How mutations in a small helical binder change its predicted grip on a flavodoxin-like protein

The target is a flavodoxin-like domain-containing protein from Bacillota, and the binder is a minibinder of 85 residues. The structures and the binding outcomes described here all come from computation; none were measured in a laboratory.

Target sequence: MKDVLCIYYSRTGKTKQAMEEVALALDAELVEITDGQDRSGFSGFMLSGMEAMRRSTRPLKPFETERNLENYRLVVLGTPVWAGRCSSVIRALLKRRGLEMKRVAYLLTRDSDKRYEEIYDQMDQYVSKPRIAAGSVRVGDVGYAFWRDKFIQEVKAFLG

Starting design: QIFLSKYKIWYYSLLIVMNGGKGNNKELLEEVQELTDEEAEEKLEEAIEKAKEKEVSEEEMKEYFHKLEDAAEEGSEEAILSVLQ

Predicted structure:
Amino acid sequence: MKDVLCIYYSRTGKTKQAMEEVALALDAELVEITDGQDRSGFSGFMLSGMEAMRRSTRPLKPFETERNLENYRLVVLGTPVWAGRCSSVIRALLKRRGLEMKRVAYLLTRDSDKRYEEIYDQMDQYVSKPRIAAGSVRVGDVGYAFWRDKFIQEVKAFLG
Amino acid sequence: QIFLSKYKIWYYSLLIVMNGGKGNNKELLEEVQELTDEEAEEKLEEAIEKAKEKEVSEEEMKEYFHKLEDAAEEGSEEAILSVLQ
Repeated sequence: MKDVLCIYYSRTGKTKQAMEEVALALDAELVEITDGQDRSGFSGFMLSGMEAMRRSTRPLKPFETERNLENYRLVVLGTPVWAGRCSSVIRALLKRRGLEMKRVAYLLTRDSDKRYEEIYDQMDQYVSKPRIAAGSVRVGDVGYAFWRDKFIQEVKAFLG
Repeated sequence: QIFLSKYKIWYYSLLIVMNGGKGNNKELLEEVQELTDEEAEEKLEEAIEKAKEKEVSEEEMKEYFHKLEDAAEEGSEEAILSVLQ
């Protein structure tokens, strides 16, 4: 059984790619979540932004993990950035289950050069202890691998 | 010095994409700045419905939004208008 759980939501596949690479490096369990809402295309992009600006959420579809959330040493949350906030799907997870997570780390995937590090403190509001690590990456950017690996090393330092 | 809320940034960005950057962008910015957040949210919803009919590019919208967000953090009208060149 794995001591680390990676959970993510991905609209376009960029968060999925980043979290697959992180989970492999950490020897972590990997779980994708969704609320089932179609967010493809321009309309989906605008819906994503509106949900983030409103901080609105939808019920998550059921998902399974090998262990109860409180039994992982660390839960790593992967989310795209929407309108300067985490995705509404990851917000829904945090609102419902954040207090079950013993310790957390965050990985943001962004579409711009802005790093959005203010989101880390926003996500901390849903959990009982602040994050042990956080990273902000832009998939496809020349610096992507550097920032991904920096995040992985920061997490590994915690795991010891 | 100007401050744009998220609703105003998204609304202004969508209007710019829909007009191809050709309108009086300074006058438009001043009009958007006068809105309340509630008014900006309502106008953004209306603009989204109109934009659905116009095959607006997601990639272009994302570029304007992110550049305008960065410029708005500087708080300068000149920074915002320079994005539109």

In the modelled complex, three binder helices and a loop cover one patch of the target. The middle of that patch is greasy: F42, F45, M46, M50 and M53. Around it lie charged and polar residues, including R11, K14, R54, D111 and K114. From the binder's first helix, Y7, W10 and L14 reach the greasy middle, with K6 beside them. The third helix adds L44, I48 and A51, plus E41 and E45, which form salt bridges with the target's R54. The loop residue V56 touches F42. On the fourth helix, E58 pairs with R11, K62 with D111, and E69 and E73 with K114. The starting design is the first current lead, and each variant is compared with whichever design holds that place.

The first variant combines K to R at position 6 with K to S at position 62. In the lead, K6 lies against the target's M53, A83 and R85 and hydrogen-bonds to the backbone of A83, while K62 touches F45 and forms a salt bridge with D111. The variant is predicted to bind more weakly, so the lead stays. R6 keeps the hydrogen bond but brings its positive charge close to R85, and S62 retains only F45. Lost attraction to D111 may contribute, but the two mutations can't be separated.

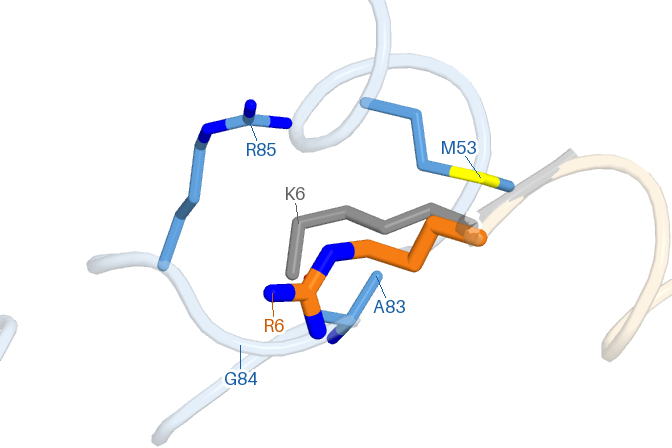
K to R at position 6 of the binder, shown with the target's M53, A83, G84 and R85; the old side chain is gray, the new one orange and the target blue. Here and below, any dashes link polar atoms that lie close in one sampled model; a bond that most other predictions lack is treated as absent in the text.

Next comes I to N at position 48, on the third helix, where I48 touches the target's M46 and M50. The mutation is predicted to be tolerated, with binding about level with the current lead, which is kept. N48 still meets M46 but loses M50. A polar side chain would usually be a poor match for methionines, and the contacts do not explain why the swap costs so little.

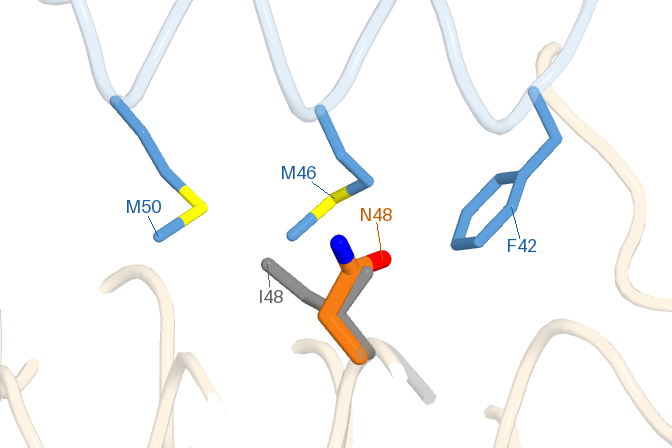
I to N at position 48 of the binder, with the target's F42, M46 and M50.

The next variant changes K to M at position 6, where the lysine touches M53, A83 and R85 and bonds to the backbone of A83. This mutation is predicted to be advantageous, and the variant becomes the current lead, carrying M6 forward. M6 keeps M53 and A83 while giving up the hydrogen bond and the contact with R85. A likely reason is that an uncharged, greasy side chain suits M53 and no longer places a positive charge near R85.

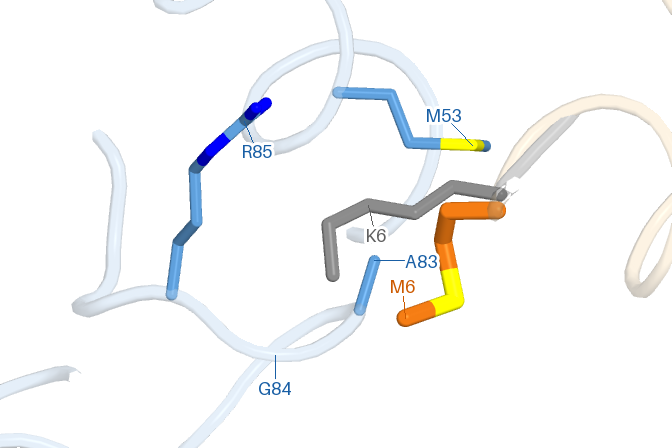
K to M at position 6 of the binder, with the target's M53, A83, G84 and R85.

At position 7, Y becomes F. In the current lead, Y7 rests against M53 and hydrogen-bonds to that residue's backbone. Predicted binding is essentially unchanged, and the lead keeps its tyrosine. F7 has no hydroxyl and so loses the hydrogen bond, but it touches M50 as well as M53. The added greasy contact may offset the lost bond.

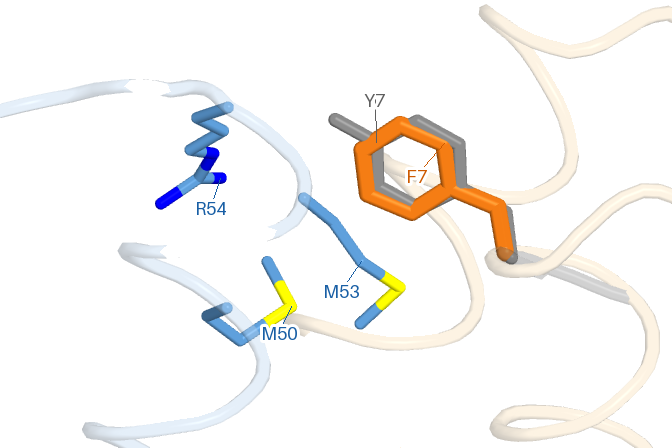
Y to F at position 7 of the binder, with the target's M50, M53 and R54.

Another variant pairs Y to D at position 7 with A to V at position 51. Y7 has the contacts just described, and A51, on the third helix, sits against F42. Together these mutations are predicted to be severely damaging, and the lead is retained. D7 still touches M53 but makes no hydrogen bond to it, while V51 still meets F42. Putting a negative charge against a greasy methionine is a plausible cause, though the pair leaves the share of each mutation open.

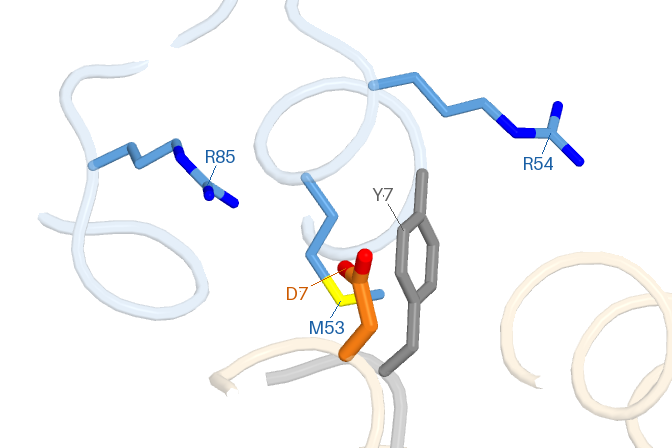
Y to D at position 7 of the binder, with the target's M53, R54 and R85.

V to I at position 56 alters the loop residue that touches F42. The variant is predicted to bind about as well as the current lead, so V56 stays. I56 meets the same phenylalanine, which fits a swap between two greasy side chains of similar size.

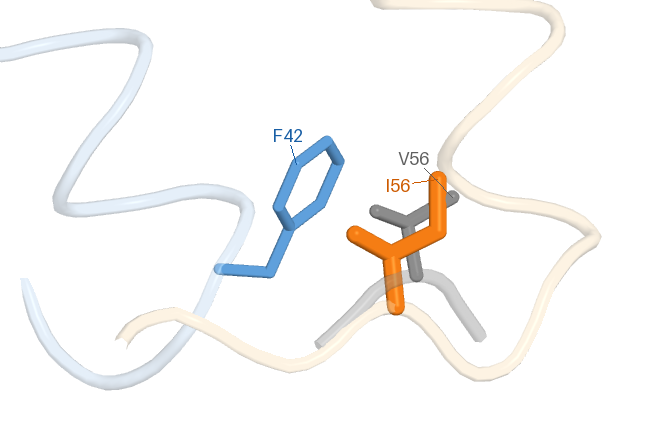
V to I at position 56 of the binder, with the target's F42.

The next variant makes M to K at position 6 and W to F at position 10. M6 touches M53 and A83; W10 is buried among F45, M46, G49, M53 and A83. The variant is predicted to bind more weakly, and the lead holds. K6 keeps M53 but now has its positive charge near the target's K114, and F10 loses A83. Charge repulsion and a smaller aromatic ring could each play a part, and this pair cannot say which matters more.

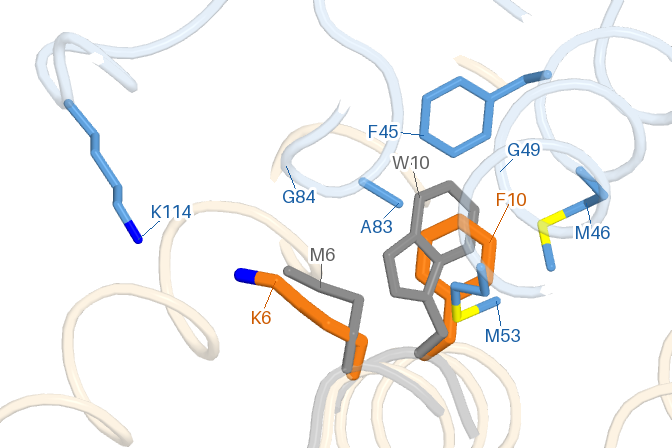
W to F at position 10 and M to K at position 6 of the binder, with the target's F45, M46, G49, M53, A83, G84 and K114.

K to Q at position 62 is tried alone. K62 touches F45 and pairs with D111, although its charge also lies near the target's R11 and K14. The variant is predicted to bind more weakly than the current lead, which remains in place. Q62 keeps F45 but has no charge to offer D111, and elsewhere E69 loses its salt bridge with K114. The missing positive charge is the likeliest reason, and it seems to outweigh any relief from crowding near R11 and K14.

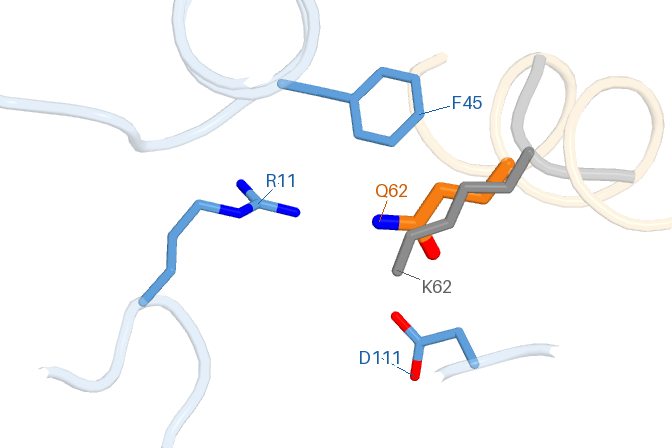
K to Q at position 62 of the binder, with the target's R11, F45 and D111.

A further variant joins A to L at position 51 with E to D at position 58. A51 rests on F42, while E58 forms a salt bridge with R11 and touches G41, F42 and F45. This pair is predicted to bind far more weakly, so neither mutation is kept. L51 reaches S43 as well as F42. D58 keeps the salt bridge but loses both phenylalanines, perhaps because its side chain is shorter; M61 also lets go of F45 and M46. Which mutation does more harm is not settled.

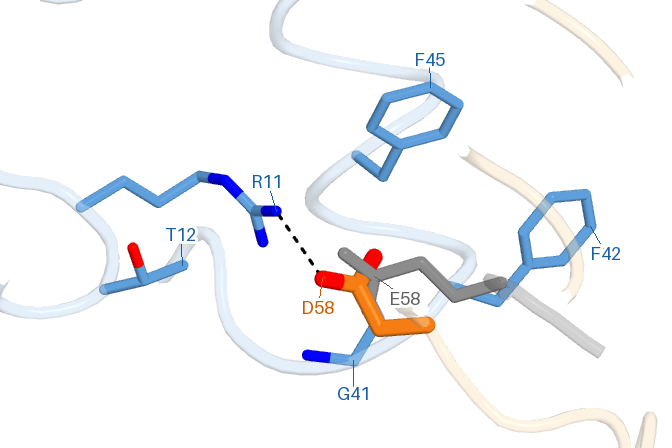
E to D at position 58 of the binder, with the target's R11, T12, G41, F42 and F45.

Two acidic residues change in the next variant: E to D at position 69 and E to S at position 73. E69 has a salt bridge with K114 and a hydrogen bond to Y116, while E73 only grazes K114 in the current lead. The pair is predicted to be tolerated, with no clear change in binding, and the lead is unaltered. D69 keeps both polar interactions, and S73 still only grazes K114. Keeping the negative charge at position 69 may be enough.

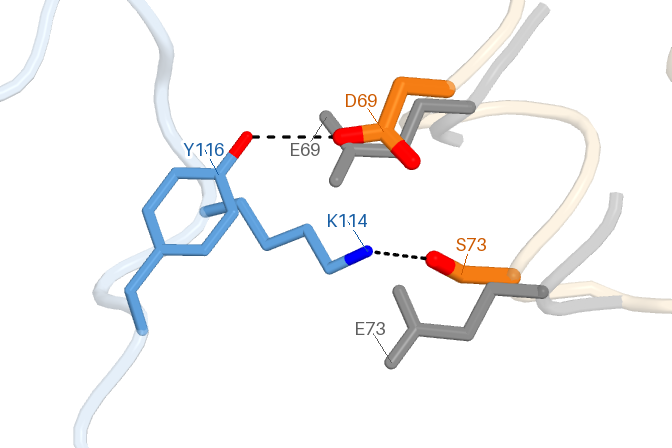
E to D at position 69 and E to S at position 73 of the binder, with the target's K114 and Y116.

Now K to N at position 52 is combined with E to D at position 58. K52 makes only marginal contact with F42 and S43, and E58 holds R11 while touching G41, F42 and F45. The variant is predicted to bind more weakly, leaving the lead as it was. N52 gains a hydrogen bond to S43, while D58 keeps R11, G41 and F42 but loses F45. The shorter acid's lost contact may matter, but the mutations arrive together.

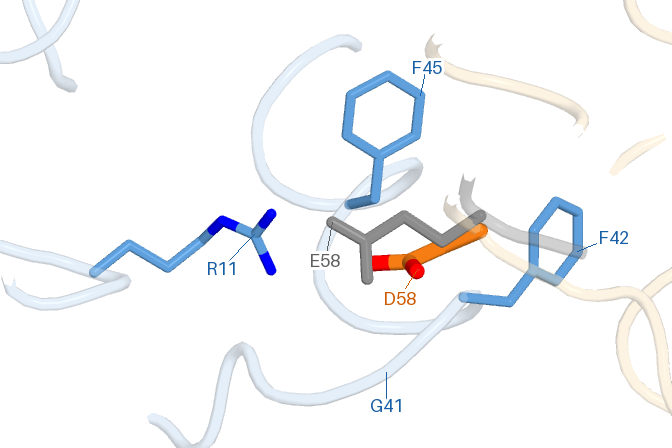
E to D at position 58 of the binder, with the target's R11, G41, F42 and F45.

The next variant carries M to Q at position 6 and E to L at position 45. M6 touches M53 and A83, and E45 forms a salt bridge with R54. The outcome is a large predicted loss of binding, and the lead stays. Q6 touches the same two residues, while L45 rests against M50 and R54 without a charge to pair with the arginine. The lost salt bridge and the more polar residue at position 6 are both candidates.

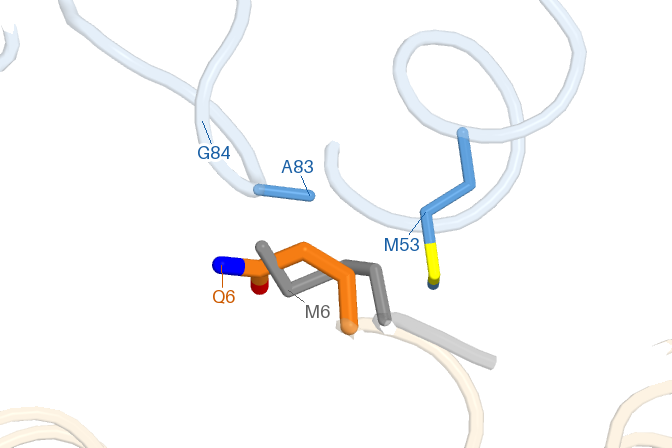
M to Q at position 6 of the binder, with the target's M53, A83 and G84.

W to F at position 10 also appears with H to K at position 66. W10 sits among F45, M46, G49, M53 and A83; H66 touches D111 and S112. Predicted binding is about equal to that of the current lead, which is kept. F10 touches all five of the tryptophan's neighbors, and K66 keeps S112 but comes near the positive charge of R138. An aromatic ring at position 10 seems sufficient here, though a gain from one mutation could hide a loss from the other.

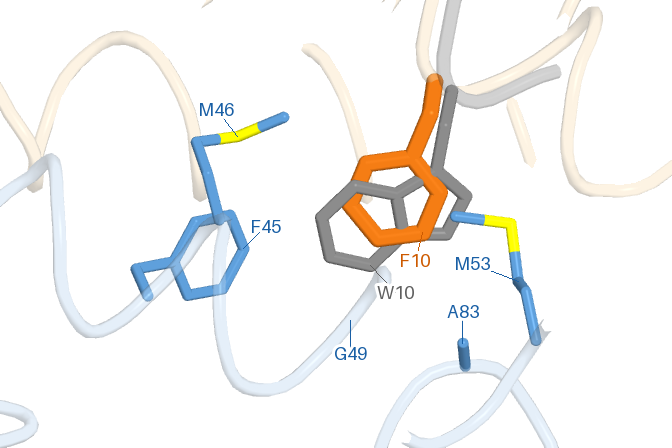
W to F at position 10 of the binder, with the target's F45, M46, G49, M53 and A83.

E to D at position 73 is a single mutation where the glutamate only grazes K114. It is predicted to be neutral, so E73 remains. D73 forms a salt bridge with K114, yet the extra pairing brings no clear predicted benefit; the contacts do not show why.

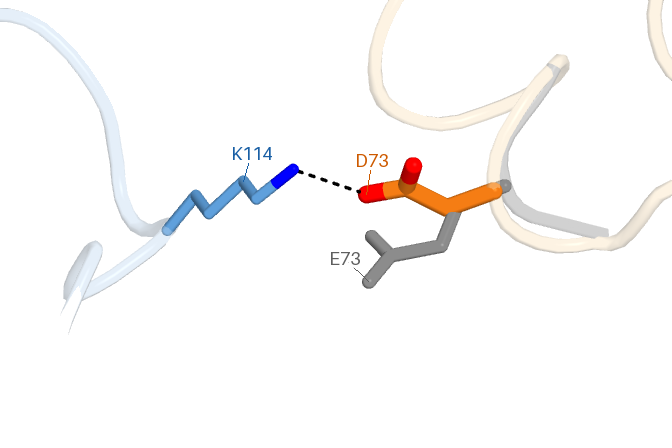
E to D at position 73 of the binder, with the target's K114.

V to L at position 56 is joined by K to E at position 62. V56 touches F42, and K62 touches F45 and pairs with D111. The variant is predicted to bind more weakly, and the lead is unchanged. L56 still meets F42. E62 gains a salt bridge with R11 but sets its negative charge near D111. That repulsion is a reasonable explanation, although the leucine's effect is not isolated.

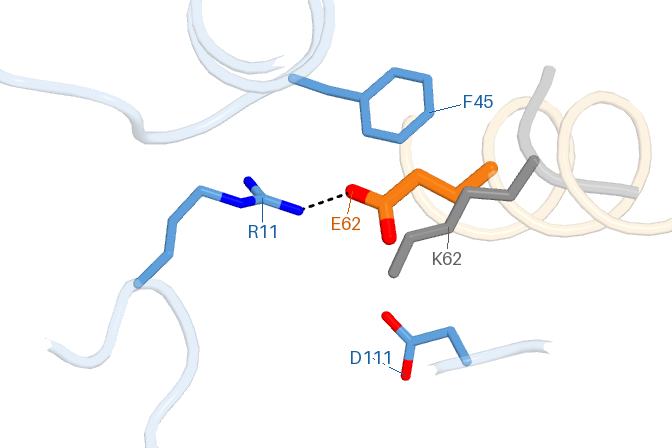
K to E at position 62 of the binder, with the target's R11, F45 and D111.

E to N at position 58 is tested alone. E58 forms a salt bridge with R11 and touches G41, F42 and F45. The mutation is predicted to be severely damaging, and E58 is retained. N58 touches only G41 and F42, and being neutral, it cannot form the salt bridge. Loss of the charge opposite R11 is the likely reason, with the lost F45 contact perhaps adding to it.

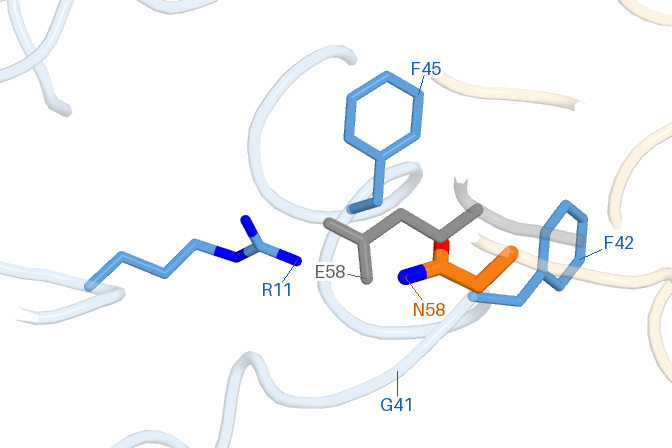
E to N at position 58 of the binder, with the target's R11, G41, F42 and F45.

One more variant makes F to L at position 65 and H to F at position 66. F65 has no lasting contact with the target in the current lead, while H66 touches D111 and S112. The pair is predicted to bind more tightly, and the variant becomes the new lead with both mutations. L65 now rests on F45, and F66 keeps the histidine's two neighbors. More greasy surface near F45 may help, but neither mutation can be credited alone.

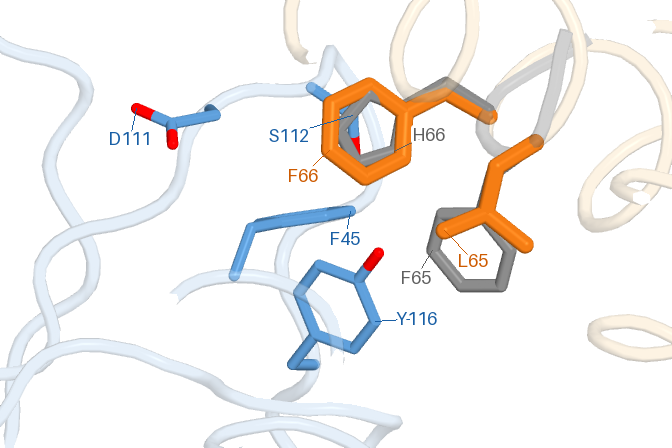
H to F at position 66 and F to L at position 65 of the binder, with the target's F45, D111, S112 and Y116.

That lead is the best design overall. It differs from the start by K to M at position 6, F to L at position 65 and H to F at position 66, and it is predicted to bind more tightly than the start. The model places its interface with confidence.

Final design: QIFLSMYKIWYYSLLIVMNGGKGNNKELLEEVQELTDEEAEEKLEEAIEKAKEKEVSEEEMKEYLFKLEDAAEEGSEEAILSVLQ

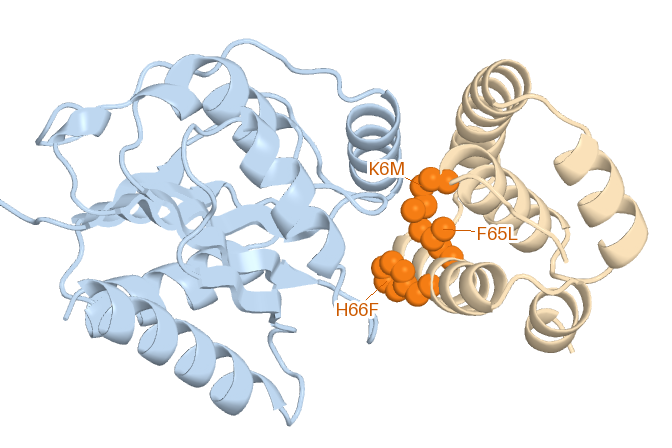
The whole final complex, with the target pale blue, the binder pale orange and the side chains that differ from the start as orange spheres.

What does this target want from a binder? The predictions favor a greasy center framed by well-placed charges. At position 6 they favor methionine over lysine; arginine, glutamine and a return to lysine appear only in weaker variants, each alongside another mutation. Position 7 accepts tyrosine or phenylalanine, and an acid there is best avoided, though aspartate was tried only in a pair. Position 10 should stay aromatic: tryptophan is the safe choice, and phenylalanine gives mixed results in its two pairings.

The clearest charge lessons lie on the fourth helix. Position 58 calls for glutamate, which pairs with R11 and also touches F42 and F45. Asparagine is predicted to be severely damaging, and aspartate appears only in weaker pairs. Position 62 calls for a positive charge facing D111, since glutamine alone is predicted to weaken binding and serine and glutamate occur only in weaker pairs. An acid at position 69 keeps K114 and Y116 engaged, while position 73 is forgiving. On the third helix, keeping E45 opposite R54 is prudent, but its value is not isolated.

Some positions leave room to vary. Position 48 tolerates asparagine, and position 56 accepts isoleucine as readily as valine. At position 51, alanine is the cautious choice, because valine and leucine were tried only in strongly weakened pairs. Leucine at 65 with phenylalanine at 66 is favored as a pair. Finally, a new contact is no guarantee of better predicted binding: D73 gains a salt bridge without a clear benefit, and E62 gains one in a variant that is predicted to bind more weakly.